The target was an antitoxin SocA-like Panacea domain-containing protein from Bacteroidales.

Target sequence: MENYALSIANYFIELSQQDGRILRPLKLMKLVYIAHGYMLALLDRSTDGTKRERVEAWQYGPVFPSVYYSFKNYGRNPITRMTTVIDFCRLERSGEFGELIPIIKDKDERAVCKFVWKKYAIYTDTSLVTILHAKGTPWERLYKKDKNVIIPDSETKAYYKDIIKRTLES

Starting nanobody binder, numbered sequentially along the chain: EVQLVESGGGLVQPGGSLRLSCAASGYSVSEYPMGWYRQAPGKGREFVAAIENPYLTEYADSVKGRFTISRDNSKNTVYLQMNSLRAEDTAVYYCAALDTGRSKKVYWGQGTQVTVSS

Computed backbone of the complex, before any changes:
């Protein structure tokens, strides 16, 4: 699955526009990680079949660096457009490069993103950072200042499986 | 003016390895996308590999697991490590620089020949 994290990001941008809710880069980055966690836990996905990108532990929480790079030019301003990636195969055919918008096509992945949006979009970006920094989270266990430690999918999956289990038991 | 100079091509046996280099001037490999394309005799140009930013790389299905694109920002150079070479990899390999900024231009190198033959 090419552009997995960016396709999730673009879907959250779509959902924010449907809701009329402002979405800034920090909040987007946290929502993408949270969605990733629920996809691992609920869809039982293999990391070697669906992932090109890794999650790193940064100062403000776990992040896909690809999402950071695609939206960093907004700074702290509202995001106004979905991101694009280059269609390298168009260049071979036409001599012009093209762009495409990464999208989620899978119904189950879209449902996970809708669930995450409904549950988490009400939080501010700082509240989401606090949630992801909390004791016992993958970020809290692994973060080292200025080291950009990789957060393995196994750690994220285990954490969100536990979250789901506790939610079902309440 | 953007200039791209490929090097490292040559003759290699099947199963062998080569490393191609693309030295750029007038273009920042750290800021803008870089790609490798190839063209066999009598065929159209084919995508091989690209690096869009430090965290996004892409490969044609025919080369996945065998080829690796990388960059060295201090030398303003992009590399293509080609392992487990096959006869069908025989082609002229071109470096491409894609200015996604305001110009929207594509810049090509002169190409370097790779020949895989016993």
């Amino acid at each position: 699955m090419e552009n997995y994290a960016l396709s999730i990001a673009n879907y959250f941008i779509e959902l924010s526009q449907q809701d009329g809710r402002i979405l800034r880069p920090l909040k987007l980055m946290k929502l993408v990680y949270i969605a990733h966690g629920y996809m691992l836990a609920l869809l039982d996905r293999s990391t070697d079949g669906t992932k090109r990108e890794r999650v790193e532990a940064w100062q403000y929480g776990p992040v896909f660096p690809s999402v950071y790079y695609s939206f960093k030019n907004y700074g702290r301003n509202p995001i106004t457009r979905m991101t694009t990636v280059i269609d390298f195969c168009r260049l071979e055919r036409s001599g012009e490069f093209g762009e495409l918008i990464p999208i989620i096509k899978d119904k189950d992945e879209r449902a996970v993103c809708k669930f995450v949006w409904k549950k988490y979009a009400i939080y501010t970006d700082t509240s989401l950072v606090t949630i992801l920094h909390a004791k016992g989270t993958p970020w809290e266990r692994l973060y080292k200042k200025d080291k950009n430690v990789i957060i393995p999918d196994s750690e994220t999956k285990a954490y969100y499986k536990d979250i789901i289990k506790r939610t079902l038991e309440s | 003016e953007v200039q791209l100079v490929e090097s490292g091509g040559g003759l290699v046996q099947p199963g062998g390895s080569l490393r191609l280099s693309c030295a750029a001037s007038g273009y920042s490999v750290s800021e803008y996308p870089m790609g490798w394309y190839r063209q066999a005799p009598g065929k159209g140009r084919e995508f091989v590999a690209a690096i869009e930013n430090p965290y996004l790389t892409e490969y044609a299905d025919s080369v996945k697991g065998r080829f690796t694109i990388s960059r060295d920002n201090s030398k303003n150079t992009v590399y293509l490590q080609m392992n487990s070479l096959r006869a069908e990899d025989t082609a002229v390999y071109y470096c491409a620089a894609l200015d996604t900024g305001r110009s929207k231009k594509v810049y090509w190198g002169q190409g370097t020949q790779v020949t895989v033959s016993s």

Each effect described here rests on a computed assessment of a modelled interface, so neither structures nor outcomes were measured.

The first round changed P to R at position 33, in the binder's CDR1, where the proline lay against I86 in a target loop. The design ranked far lower than the starting one. No reliable bound arrangement emerged, so there were no new contacts to read. A long, charged arginine was probably a poor replacement for a compact ring beside a hydrophobic side chain, and the starting design was kept.

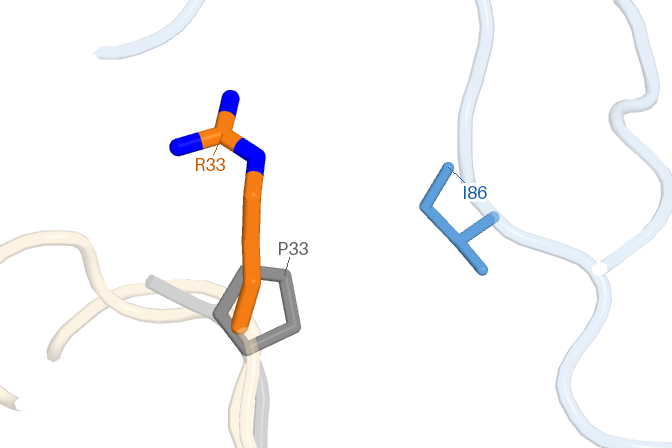
P to R at position 33 beside target I86, with the old side chain in gray, the new one in orange and the target's residues in blue. The close-ups each come from a single predicted structure, whose polar contacts are dashed; only those that persist from model to model count as bonds in the text.

Next came S to T at position 103, a CDR3 site with no consistent target contact. Predicted affinity was about the same. The threonine only grazed target E96, while binder K104 lost its packing against target F97. The extra methyl group seemed to offer little at the edge of the interface, and the change was dropped.

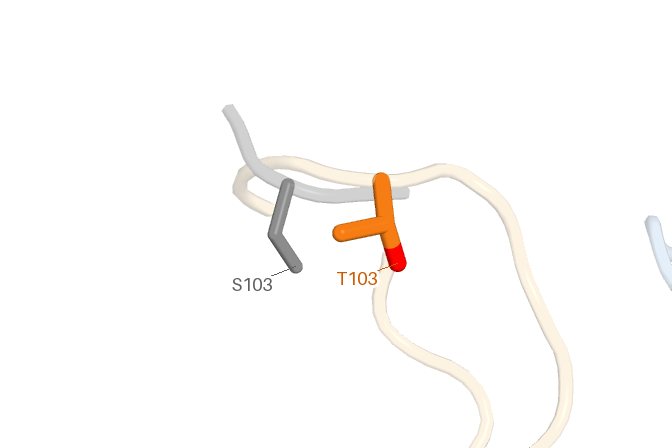
S to T at position 103, with no target residue near enough to be drawn.

The third round tried E to Q at position 52, in CDR2. The glutamate packed against target V85, I86 and F88 and hydrogen bonded to the backbone of I86. Predicted binding was stronger, and this became the best design so far. Glutamine kept all those contacts, while binder T57 lost a backbone hydrogen bond to target R52, so the contacts alone did not explain the gain. Plausibly, a neutral amide was less costly than a carboxylate to bury among hydrophobic residues.

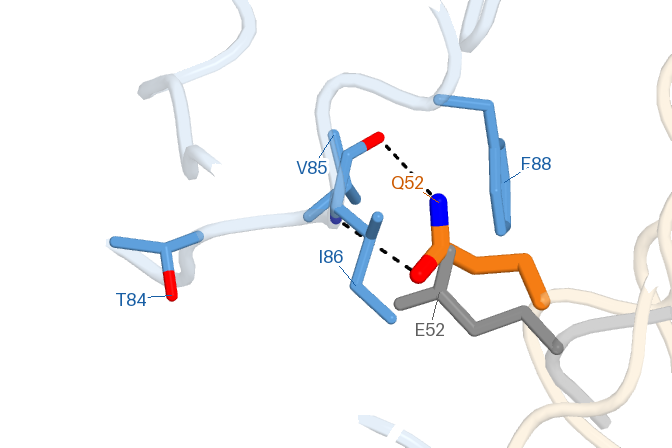
E to Q at position 52, with target T84, V85, I86 and F88.

With Q52 in place, the binder was changed from Y to R at position 55. This CDR2 tyrosine rested on P65, S66 and Y69 in a helical part of the target. The change was expected to reduce affinity and was not kept. Arginine still reached P65 and Y69 and formed a salt bridge with target E56, but contact with S66 disappeared, as did the packing of binder L56 on target E53. The new charge pair apparently could not make up for the fit of the aromatic ring.

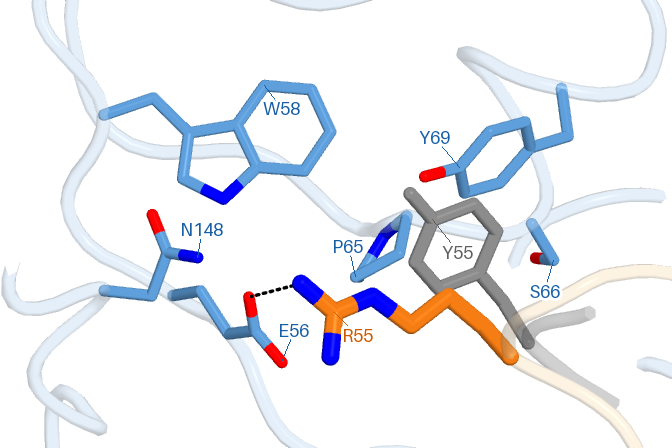
Y to R at position 55, with target residues including E56, P65, S66 and Y69.

Another round took Y to I at position 55, replacing the ring that lay on target P65, S66 and Y69. It ranked lower than the best design so far. Isoleucine found no lasting contact, and binder Q52 lost its packing on target V85 and I86 along with its hydrogen bond. This suggested that hydrophobicity alone was not enough, and that the tyrosine helped position the neighboring part of CDR2.

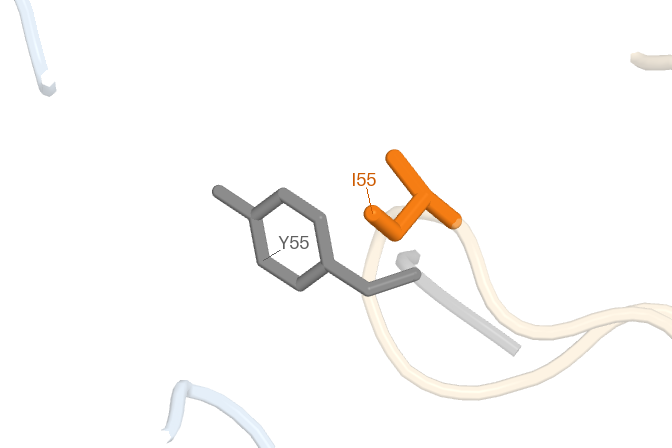
Y to I at position 55, with the old binder laid onto the new pose and no target residue close enough to show.

Further along CDR2 came E to V at position 58. The glutamate packed on target F88 and sat near the like charge of target E2. The ranking hardly moved. Valine preserved the F88 contact and removed the pairing of negative charges, which suggested that any repulsion there had cost little. E58 stayed.

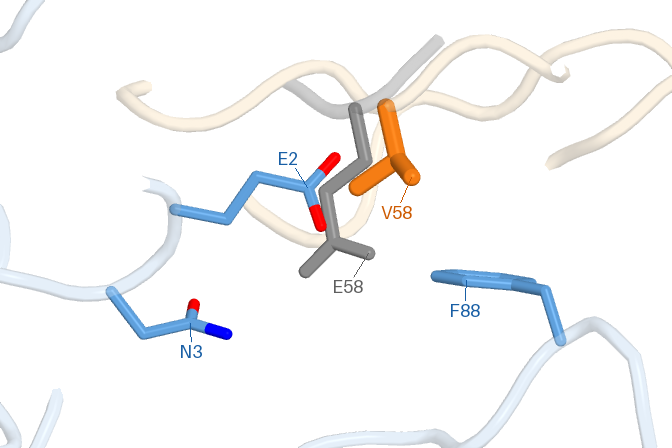
E to V at position 58, with target E2, N3 and F88.

In CDR3, the seventh round made the change L to F at position 98, where leucine touched target I86, F88 and F97. This was predicted to stabilize the complex, and the design carrying both Q52 and F98 became the best so far. Phenylalanine met the same three residues. With no new partner to account for the gain, the likely reason was that a larger, flat ring filled this hydrophobic, partly aromatic patch more fully.

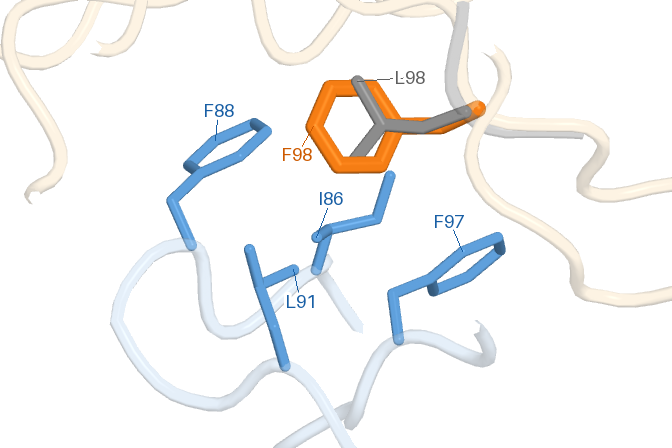
L to F at position 98, with target I86, F88, L91 and F97.

On that background came Y to Q at position 55, exchanging the tyrosine on target P65, S66 and Y69 for an amide. Predicted affinity was lower, so the tyrosine remained. Glutamine lay instead against target E53 and R54, with hydrogen bonds to E56 and the R54 backbone. Binder K104 gained contact with target E99, but binder Q52 came away from V85 and I86. The new polar contacts seemed a poor trade for the original seating of CDR2.

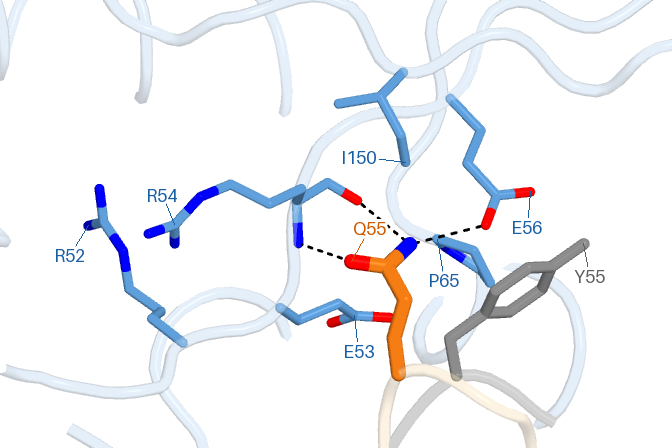
Y to Q at position 55, with the old binder laid onto the new pose and target residues including E53, R54, E56 and P65.

The following change was Y to L at position 55, again at the ring contacting target P65, S66 and Y69. It gave weaker predicted binding and was set aside. Leucine merely brushed target E53, R54, E56 and P65, and binder Q52 again lost its hold on V85 and I86. Like isoleucine, it probably lacked the reach and flat face needed to lie along this surface.

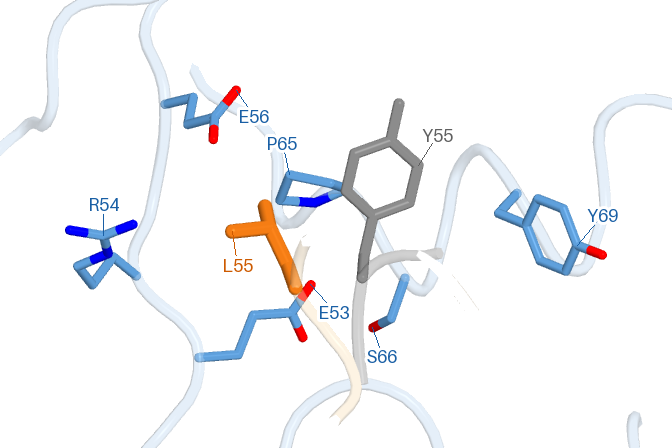
Y to L at position 55, with target E53, R54, E56, P65, S66 and Y69.

Round ten changed E to D at position 31, a CDR1 residue in only glancing contact with target Y69. Predicted affinity was essentially unchanged. The aspartate made a hydrogen bond to Y69 through its backbone, but such a peripheral bond may have been worth little in competition with water. The change was not carried forward.

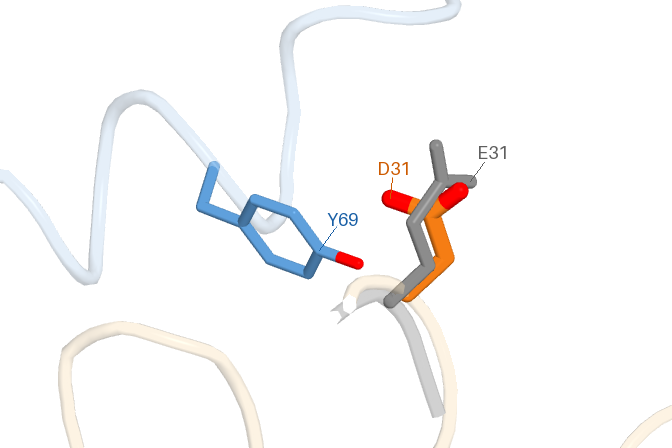
E to D at position 31, beside target Y69.

Also in CDR1 was M to V at position 34, where methionine had no regular contact with the target. The design ranked level with the best so far and did not replace it. Valine made no contact either, although two contacts appeared elsewhere, binder Y37 on target F88 and binder Y59 on target K51. Position 34 usually points into a nanobody's core, so any influence was probably indirect.

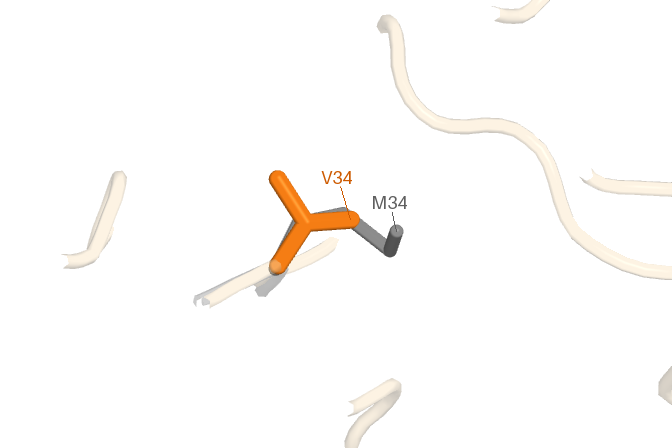
M to V at position 34, with no target residue within drawing range.

The next round tried V to I at position 29, another CDR1 site without a steady partner on the target. Predicted binding was neither stronger nor weaker. Isoleucine also stayed clear of the target, so its added carbon presumably had nothing to contribute to the interface. V29 was retained.

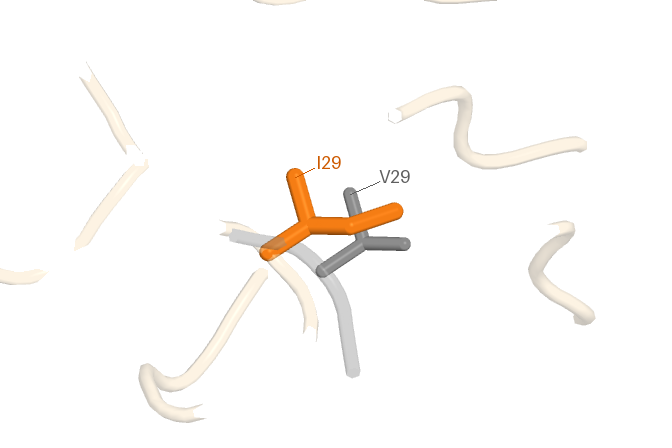
V to I at position 29, with no target residue close enough to appear.

Then Y to D at position 55 put a short acidic side chain where the ring had met target P65, S66 and Y69. The change was predicted to destabilize the complex and was discarded. Aspartate held no consistent contact. Binder P54 picked up target P65, but binder Q52 lost its packing on V85 and I86 and its hydrogen bond. Aspartate was probably too small and polar to cover the surface the tyrosine had occupied.

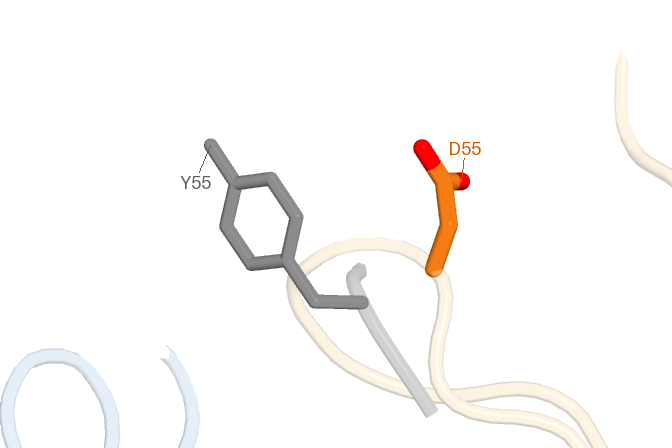
Y to D at position 55, with the old binder laid onto the new pose and no target residue near enough to draw.

Nearby in CDR2 came T to L at position 57. In the best design so far, this threonine had no persistent target contact. The two designs ranked about equally, and T57 was kept. Leucine found no stable partner, and binder T100 lost contact with target I86 at no evident cost. The added hydrophobic surface probably had nothing to bury itself against.

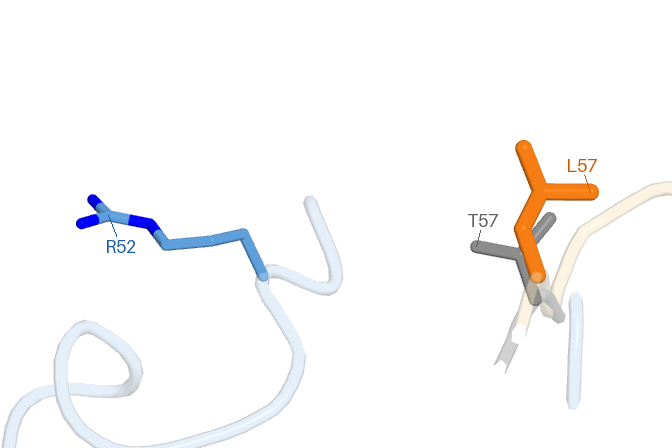
T to L at position 57, near target R52.

Round fifteen made the change Y to E at position 55, once more replacing the tyrosine that covered target P65, S66 and Y69. Predicted affinity fell below that of the best design so far. Glutamate made no lasting contact, and binder Q52 was again parted from target V85 and I86. Since basic, acidic, polar and aliphatic replacements had all ranked lower, the loss of the ring was a likelier common cause than any particular charge.

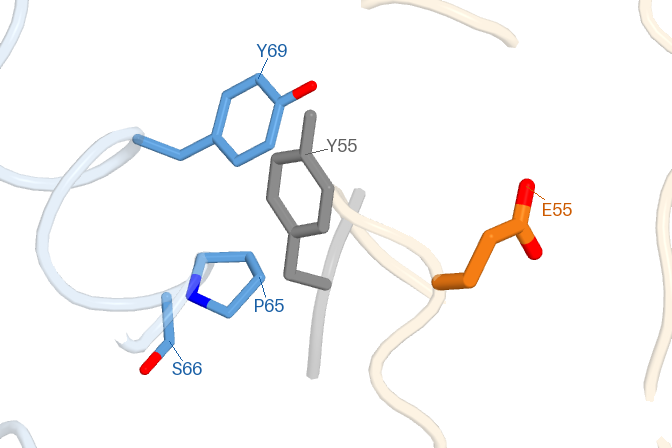
Y to E at position 55, with target P65, S66 and Y69.

The best design overall carried two changes, E to Q at position 52 and L to F at position 98. It ranked higher than the starting design, and its interface was predicted with moderate confidence.

Final binder sequence: EVQLVESGGGLVQPGGSLRLSCAASGYSVSEYPMGWYRQAPGKGREFVAAIQNPYLTEYADSVKGRFTISRDNSKNTVYLQMNSLRAEDTAVYYCAAFDTGRSKKVYWGQGTQVTVSS

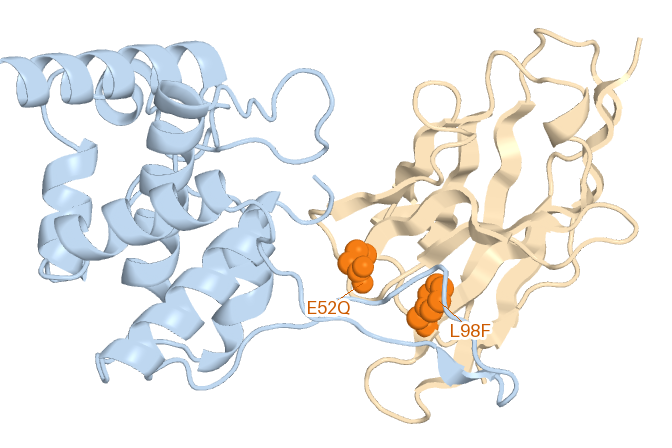
The whole final complex, with the target in pale blue, the binder in pale orange and the side chains that differ from the start as orange spheres.

Taken together, the predictions favored a binder that covered two areas of the target. The main one was the hydrophobic stretch of V85, I86, F88, C89 and L91, together with F97 on a nearby strand. It favored an aromatic ring at binder position 98, a neutral hydrogen-bonding amide at 52, and the compact proline at 33 over arginine. Binder framework residues Y37, F47 and W108 also lay against this area, while CDR3 residues K104 and V106 paired backbone to backbone with target F97 and G95, though none of these positions was varied.

The second area was the helical surface of target P65, S66 and Y69, which favored tyrosine at binder position 55 over every replacement tried. Other aromatic residues went untested. All the replacements except arginine also pulled binder Q52 away from V85 and I86, suggesting that the two areas worked together.

The predictions argued against placing charged side chains at binder positions 33 and 52, beside target I86, and against giving up the ring at 55, even for a salt bridge or new hydrogen bonds. The changes tried at binder positions 29, 31, 34, 57, 58 and 103 made little predicted difference.